The target was thioredoxin from Cyanobacteriota.

Target sequence: MVLSVNERTFRQEVLESSTPVLVDFWAPWCGLCRIIHPILRGFQSDWSDQVKLVRVNADENLKLATIYRIKSLPTLLFIEDGQVIQRLDGFQGREDLQIALKKLMLSSLPKSA

Starting minibinder sequence: PATPEDALGLFRLRLAQAGDGDEEEFKRFVKRQLRNVAGSDSEELLQLFLENANSEKEKELVRQAYEEYKAEQ

Backbone model:
Amino acid sequence: MVLSVNERTFRQEVLESSTPVLVDFWAPWCGLCRIIHPILRGFQSDWSDQVKLVRVNADENLKLATIYRIKSLPTLLFIEDGQVIQRLDGFQGREDLQIALKKLMLSSLPKSA
Amino acid sequence: PATPEDALGLFRLRLAQAGDGDEEEFKRFVKRQLRNVAGSDSEELLQLFLENANSEKEKELVRQAYEEYKAEQ
Repeated sequence: MVLSVNERTFRQEVLESSTPVLVDFWAPWCGLCRIIHPILRGFQSDWSDQVKLVRVNADENLKLATIYRIKSLPTLLFIEDGQVIQRLDGFQGREDLQIALKKLMLSSLPKSA
Repeated sequence: PATPEDALGLFRLRLAQAGDGDEEEFKRFVKRQLRNVAGSDSEELLQLFLENANSEKEKELVRQAYEEYKAEQ
């Protein structure tokens, strides 16, 4: 289950999280967002103890989309200790996302490397 | 409520990714943005959308969505 976050809950659920957060900016009219959601849910299942996945509907959270300068959808922000550590955007499809997620987890898990 | 500038930002993003959207979904999107701003800002938002639409077809759809929004108020 992927937690939906909005402007009222973003600070508590994302910025103040003690676990790194992967934030999925999406919208109902975004076809590629629909295609990648199953991959993100699988990623959440695989990594739930080490990263928190949340979703933000950009169509309903305009200020957040503006603050984080969202220029394409989907955009994933990897946030740790309230700071954007990586931005993953410009996806062409599933393979781009899977490669980006693999690289993200290798770089963000220094104790296992 | 959202500001007209915030809504314009999302409108531009929607247009940039509009390659496979249908006309009814686009009108629903426009109506959602009109509901997201204060009622006193809706005419300003309409004008901003018209100024930033890329085609006459998009402008016509924006106008239709505004008329539908007003009828629903």

All structures and binding outcomes here were predicted by computation, and none were measured.

## Variant 1

Introduced together into the binder, R to M at position 14, F to N at position 29 and R to N at position 32 were a setback for predicted binding. Binder R14, in helix 1, and F29, in helix 2, had rested against target W29, while R32 formed a salt bridge with target D59. The variant had no reliable placement, perhaps partly because asparagine supplies neither a ring nor a charge. The starting design remained the best design so far.

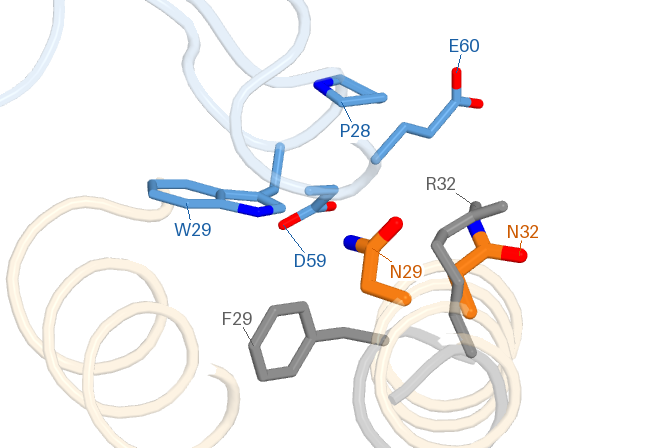
F to N at 29 and R to N at 32 near target W29 and D59, with old side chains gray, new ones orange and target residues blue. Only one of the repeated predictions is pictured each time, with dashes for its possible hydrogen bonds; the text counts only contacts that most of the models share.

## Variant 2

The complex bearing Q to K at position 33 was predicted to be about as tight as before. In helix 2, Q33 had hydrogen-bonded to target D59. Lysine formed a salt bridge with that acid, bonded to its backbone and touched target L62. Despite this sensible chemistry, the edit was not kept.

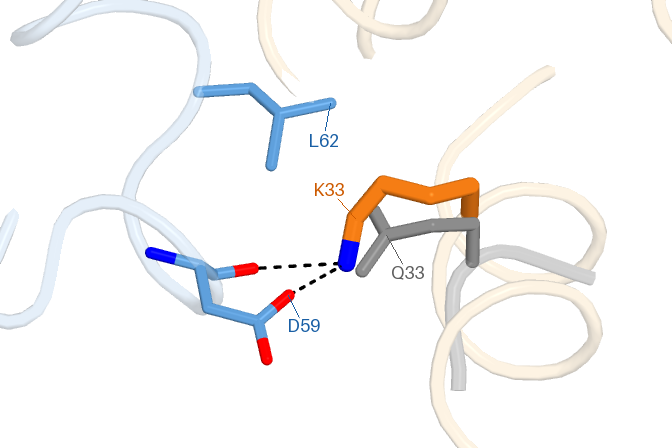
Q to K at 33 beside target D59 and L62.

## Variant 3

With A to E at position 2 and Q to Y at position 33, predicted binding trailed the best design so far, and the binder's position became uncertain. Loop residue A2 had touched target L62. A charge beside that leucine or a bulky ring beside target D59 could have been responsible. Both edits were dropped.

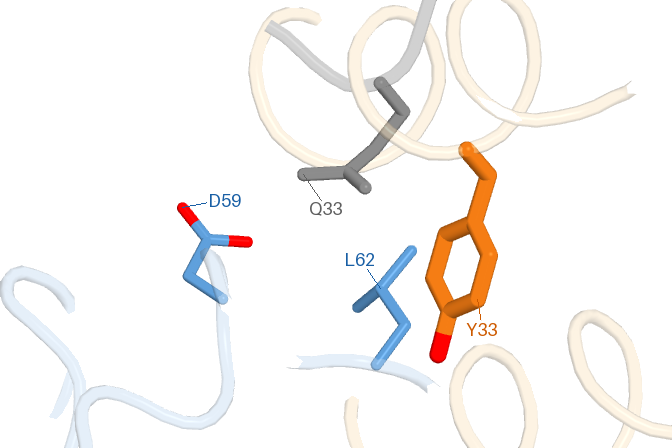
Q to Y at 33 beside target D59 and L62.

## Variant 4

When D to T at position 6, A to L at position 7 and E to A at position 25 were modeled, the complex was destabilized. Binder D6, in helix 1, had leaned on target L62, whereas A7 only grazed it and E25, in helix 2, only grazed target W29. No dependable arrangement emerged to explain the loss, and the edits were discarded.

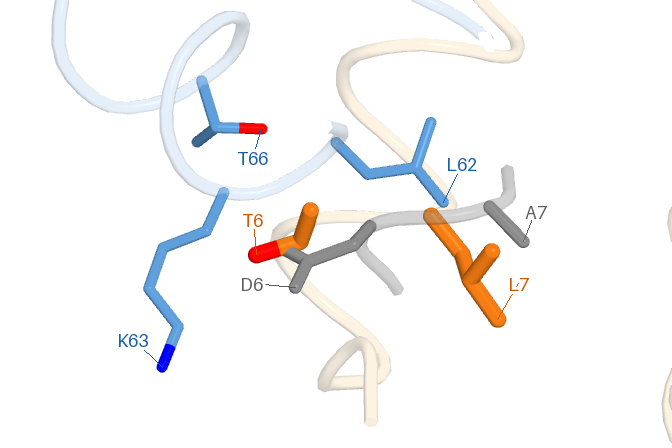
D to T at 6 and A to L at 7 near target L62, K63 and T66.

## Variant 5

Checked in silico, L to M at position 10, E to A at position 25 and F to A at position 29 looked like a wash. In helix 1, flexible methionine preserved leucine's contacts with target W29, A58, D59 and L62. Binder A29 scarcely reached the target, and Q33 lost its hydrogen bond. The F29 ring was apparently dispensable in this combination, which was not kept.

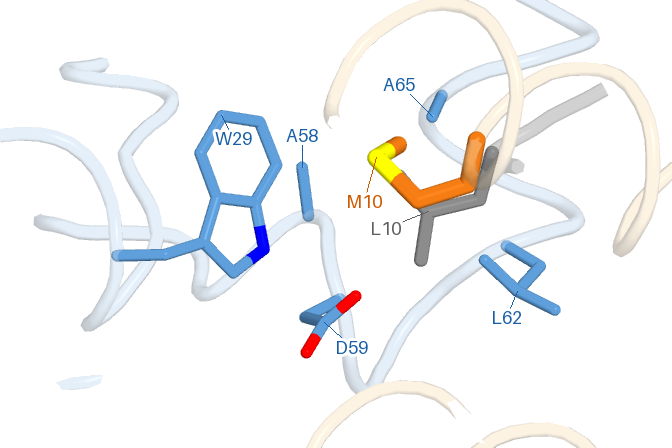
L to M at 10 among target W29, A58, D59 and L62.

## Variant 6

Introducing Q to H at position 17, E to Y at position 25 and N to Y at position 36 set predicted binding back. Binder Q17, in helix 1, had hydrogen-bonded to the backbone of target L73, and N36, in helix 2, to that of target D59. Rings may have fitted poorly in place of these amides, but the docking was too uncertain to tell. Nothing was retained.

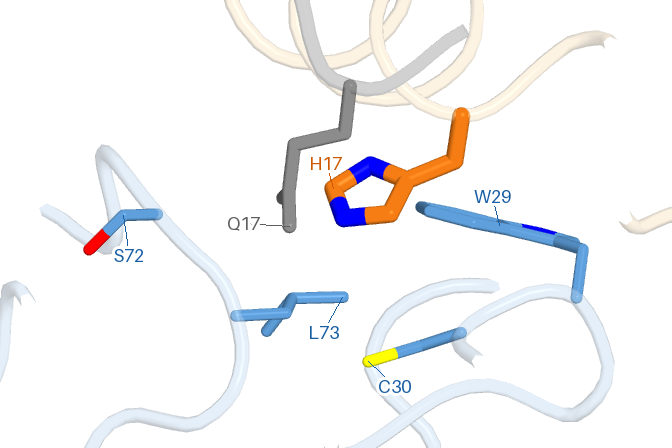
Q to H at 17 near target W29, S72 and L73.

## Variant 7

The complex bearing L to V at position 10, R to E at position 14 and E to P at position 25 was predicted to be looser, with no trustworthy geometry. Valine shortened a well-packed side chain, glutamate reversed a charge beside target W29, and proline may have disturbed helix 2. Any could have mattered, and all were dropped.

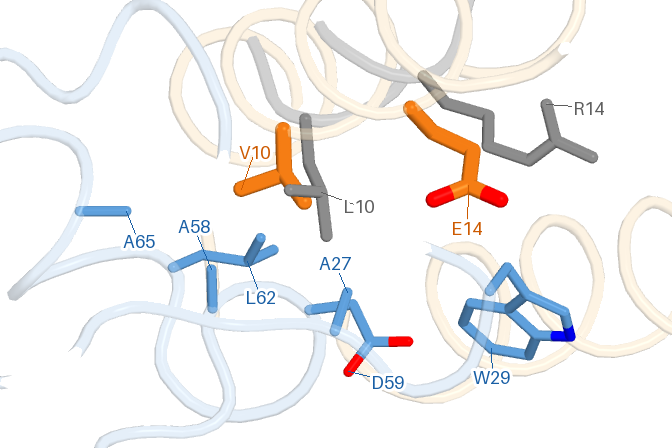
L to V at 10 and R to E at 14 near target W29, D59 and L62.

## Variant 8

With A to L at position 7, R to F at position 14 and F to P at position 29, predicted binding fell behind the best design so far. The binder found no convincing position. Proline, which lacks the backbone NH a helix uses, was a plausible cause, though it was not tested alone. The variant was set aside.

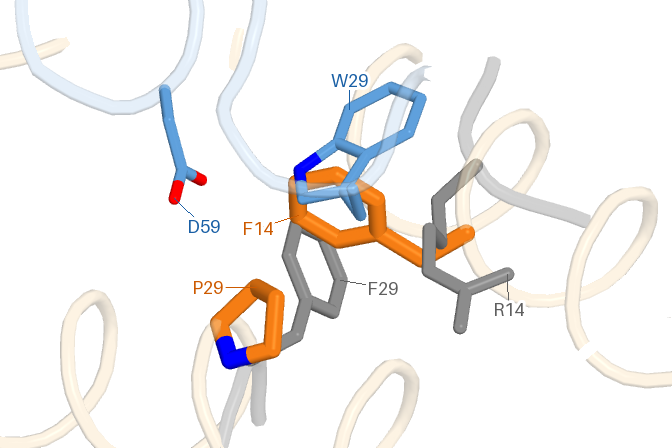
R to F at 14 and F to P at 29, overlaid on the earlier pose near target W29 and D59.

## Variant 9

When R to I at position 14 was modeled, the complex was destabilized and its arrangement became doubtful. Arginine's long side chain had lain against target W29. Isoleucine, shorter and branched near the backbone, may have covered that ring less well, so hydrophobicity alone seemed insufficient. R14 stayed.

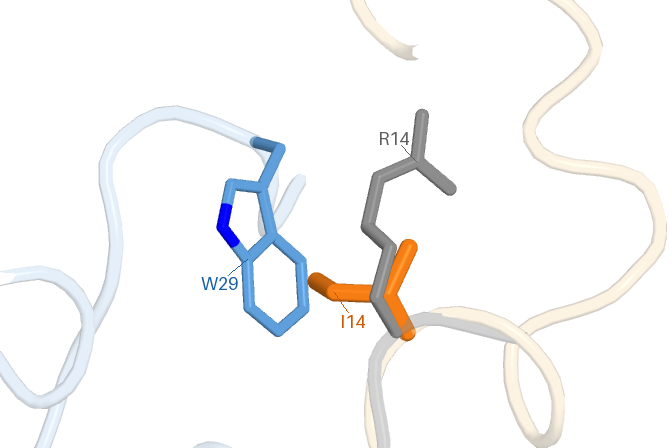
R to I at 14, overlaid on the earlier pose beside target W29.

## Variant 10

In silico, Q to Y at position 17 with E to I at position 25 looked like a downgrade. The pair removed the amide that bonded to target L73 and put a branched residue, less suited to helices, into helix 2. Without a credible placement, neither could be singled out, and neither was kept.

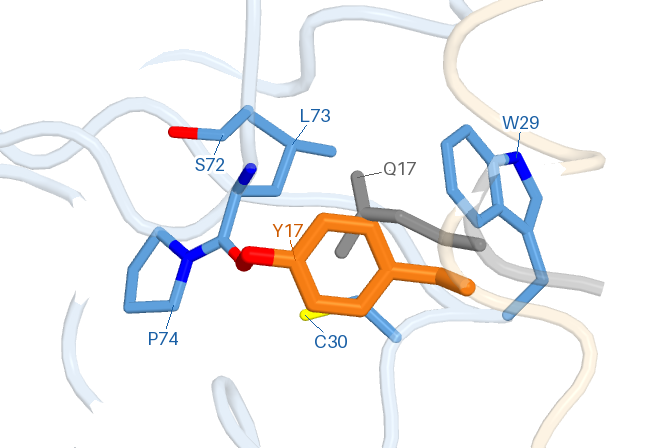
Q to Y at 17 near target W29, S72 and L73.

## Variant 11

Together, Q to F at position 17, F to I at position 29 and R to N at position 32 were a setback for predicted binding. They removed the side chains that bonded to target L73 and paired with target D59, and reshaped one beside target W29. The resulting model was too uncertain to apportion blame, and the edits were dropped.

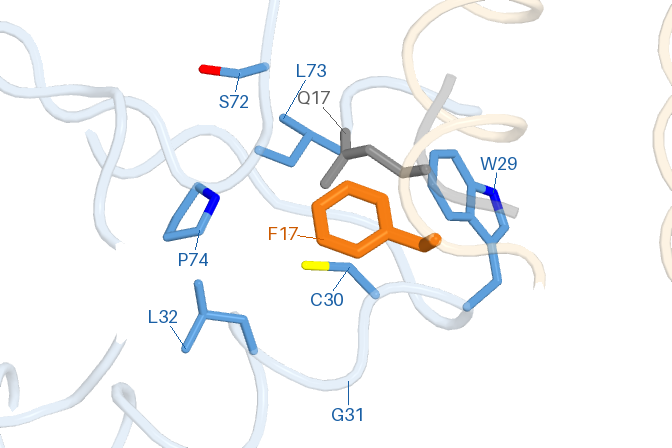
Q to F at 17 near target W29, C30 and L73.

## Variant 12

The complex bearing F to L at position 29 was predicted to be looser, and could not be positioned reliably. Phenylalanine had contacted target W29 and D59. Since alanine was tolerated in variant 5, albeit with other edits, simple loss of the ring was an incomplete explanation. F29 stayed.

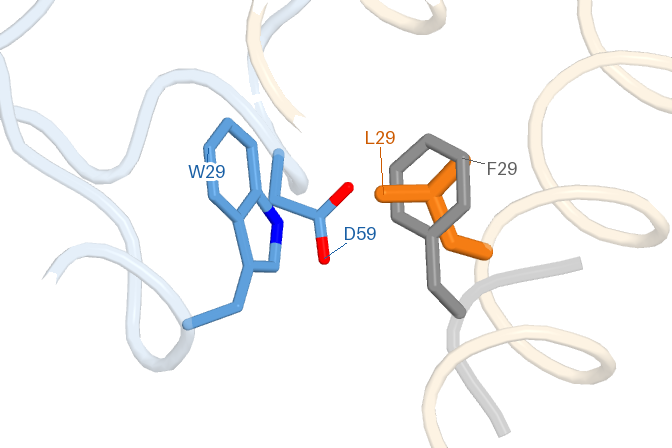
F to L at 29 beside target W29 and D59.

## Variant 13

With L to R at position 10 and L to I at position 13, predicted binding trailed the best design so far, and no clear docking emerged. Both leucines had faced the target from helix 1, with L13 against target W29, K71, S72 and L73. Burying a charge between target W29 and L62 may have been costly. The pair was not kept.

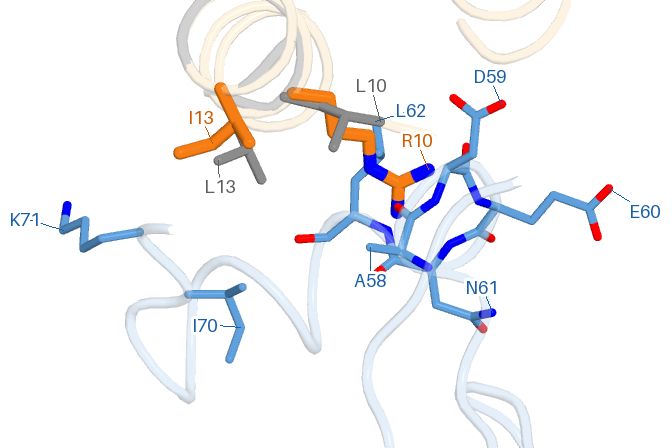
L to R at 10 and L to I at 13, overlaid on the earlier pose near target D59, L62, I70 and K71.

## Variant 14

When L to I at position 13 was modeled alone, the complex was greatly stabilized. Isoleucine kept leucine's contacts and also reached target I70, suggesting that its shape suited this loop better. The gain came even though binder Q17 stopped packing against target L73 and Q33 lost its hydrogen bond. It also implicated R10 in the previous result. This became the best design so far.

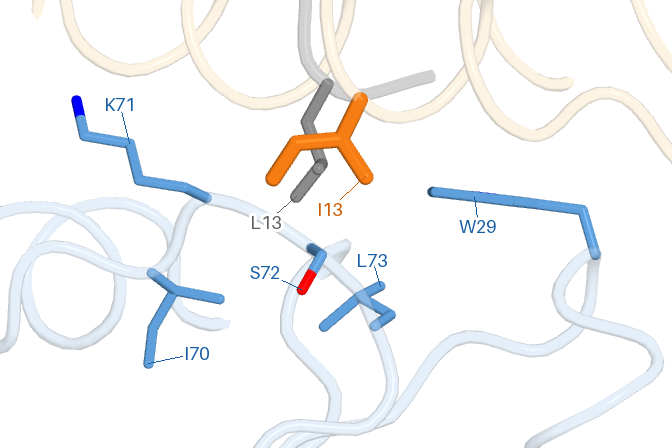
L to I at 13 among target W29, I70, K71, S72 and L73.

## Variant 15

Checked in silico, L to I at position 10 with N to Q at position 36 looked like an upgrade. Binder I10 held on to target W29, A58 and L62 but left D59. The longer Q36 kept its bond to the D59 backbone and its L62 contact while reaching target E60, and binder Q33 regained its hydrogen bond. Either edit could have helped, and both were carried forward.

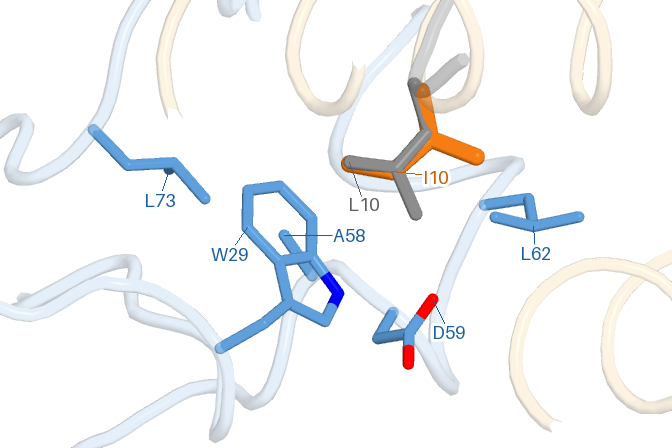
L to I at 10 among target W29, A58, D59 and L62.

## Variant 16

Introduced into this binder, Q to F at position 17 was neutral for predicted binding. Glutamine had touched target S72 and bonded to the L73 backbone, whereas phenylalanine lay against target W29, C30 and L73. Nonpolar contact apparently offset the lost hydrogen bond. Q17 was retained.

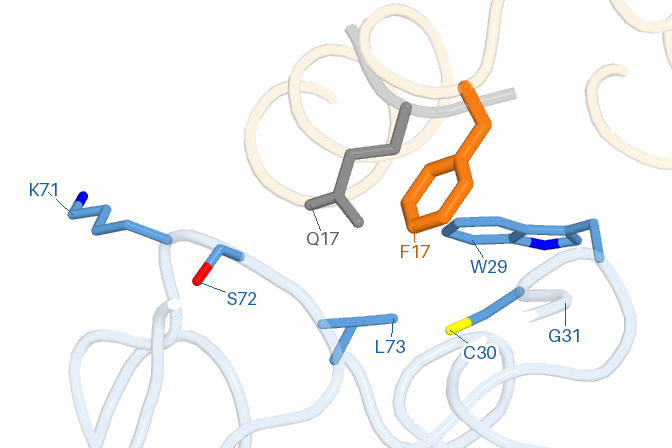
Q to F at 17 near target W29, C30 and L73.

## Variant 17

The complex bearing R to F at position 14, Q to K at position 33 and S to T at position 55 was predicted to be tighter. Binder F14 took over the contact with target W29, and K33 again paired with target D59 and touched L62. Loop position 55 made no consistent contact before or after. Binder F29 lost its contact with target D59, and Q36 its packing against E60. Although K33 alone had been neutral earlier, this variant could not assign the credit. All three edits entered the best design so far.

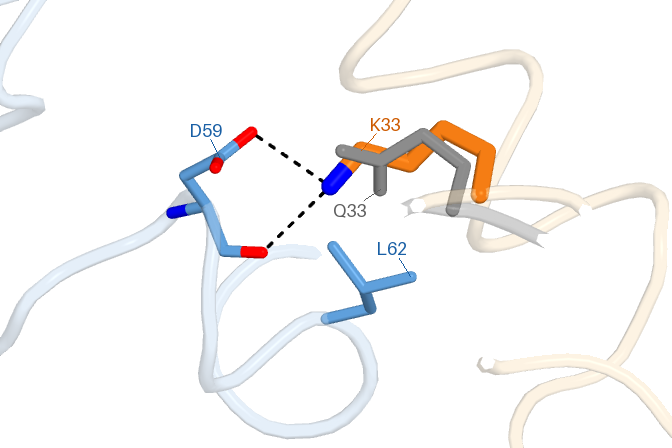
Q to K at 33 beside target D59 and L62.

## Variant 18

With A to L at position 2, predicted binding fell far behind the best design so far. Leucine still touched target L62, but binder D6 and Q36 no longer did. The larger side chain may have pushed the binder away from that patch. A2 stayed.

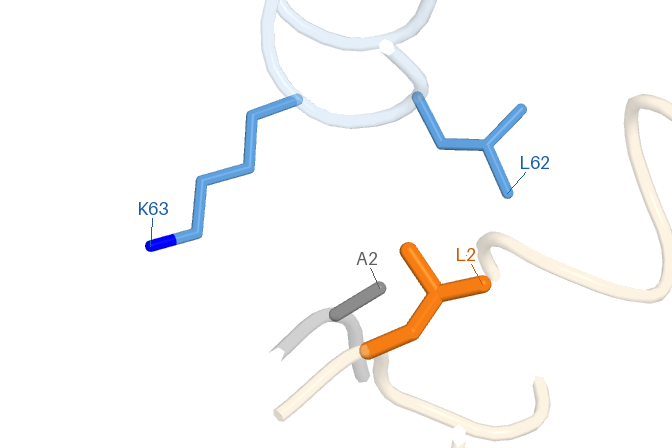
A to L at 2 beside target L62 and K63.

## What the predictions favored

Variant 17 was the best overall, with a confidently modeled interface and far better predicted binding than the start.

Final sequence: PATPEDALGIFRIFLAQAGDGDEEEFKRFVKRKLRQVAGSDSEELLQLFLENANTEKEKELVRQAYEEYKAEQ

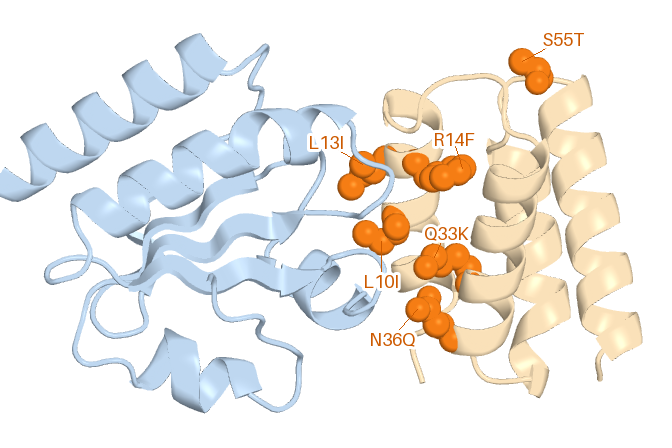
The final complex, with the target pale blue, the binder pale orange and side chains differing from the start as orange spheres.

The predictions favored nonpolar side chains around target W29: binder I10 reaching toward L62, I13 against the I70 to L73 loop, and F14 and F29 beside the tryptophan. Isoleucine at 13 gave the clearest single gain. Position 17 accepted either an amide bonding to the target's L73 backbone or a packing phenylalanine.

Around target D59, they favored positive charges and hydrogen-bond donors, supplied by binder R32, K33 and Q36. Beside target L62, they favored a small alanine at binder position 2, with D6 also contacting target K63 and T66.

They argued against leucine at binder positions 2 and 29, isoleucine at 14 and probably arginine at 10. Prolines in helix 2 and removal of R32 also looked unfavorable, though these were tried only alongside other edits.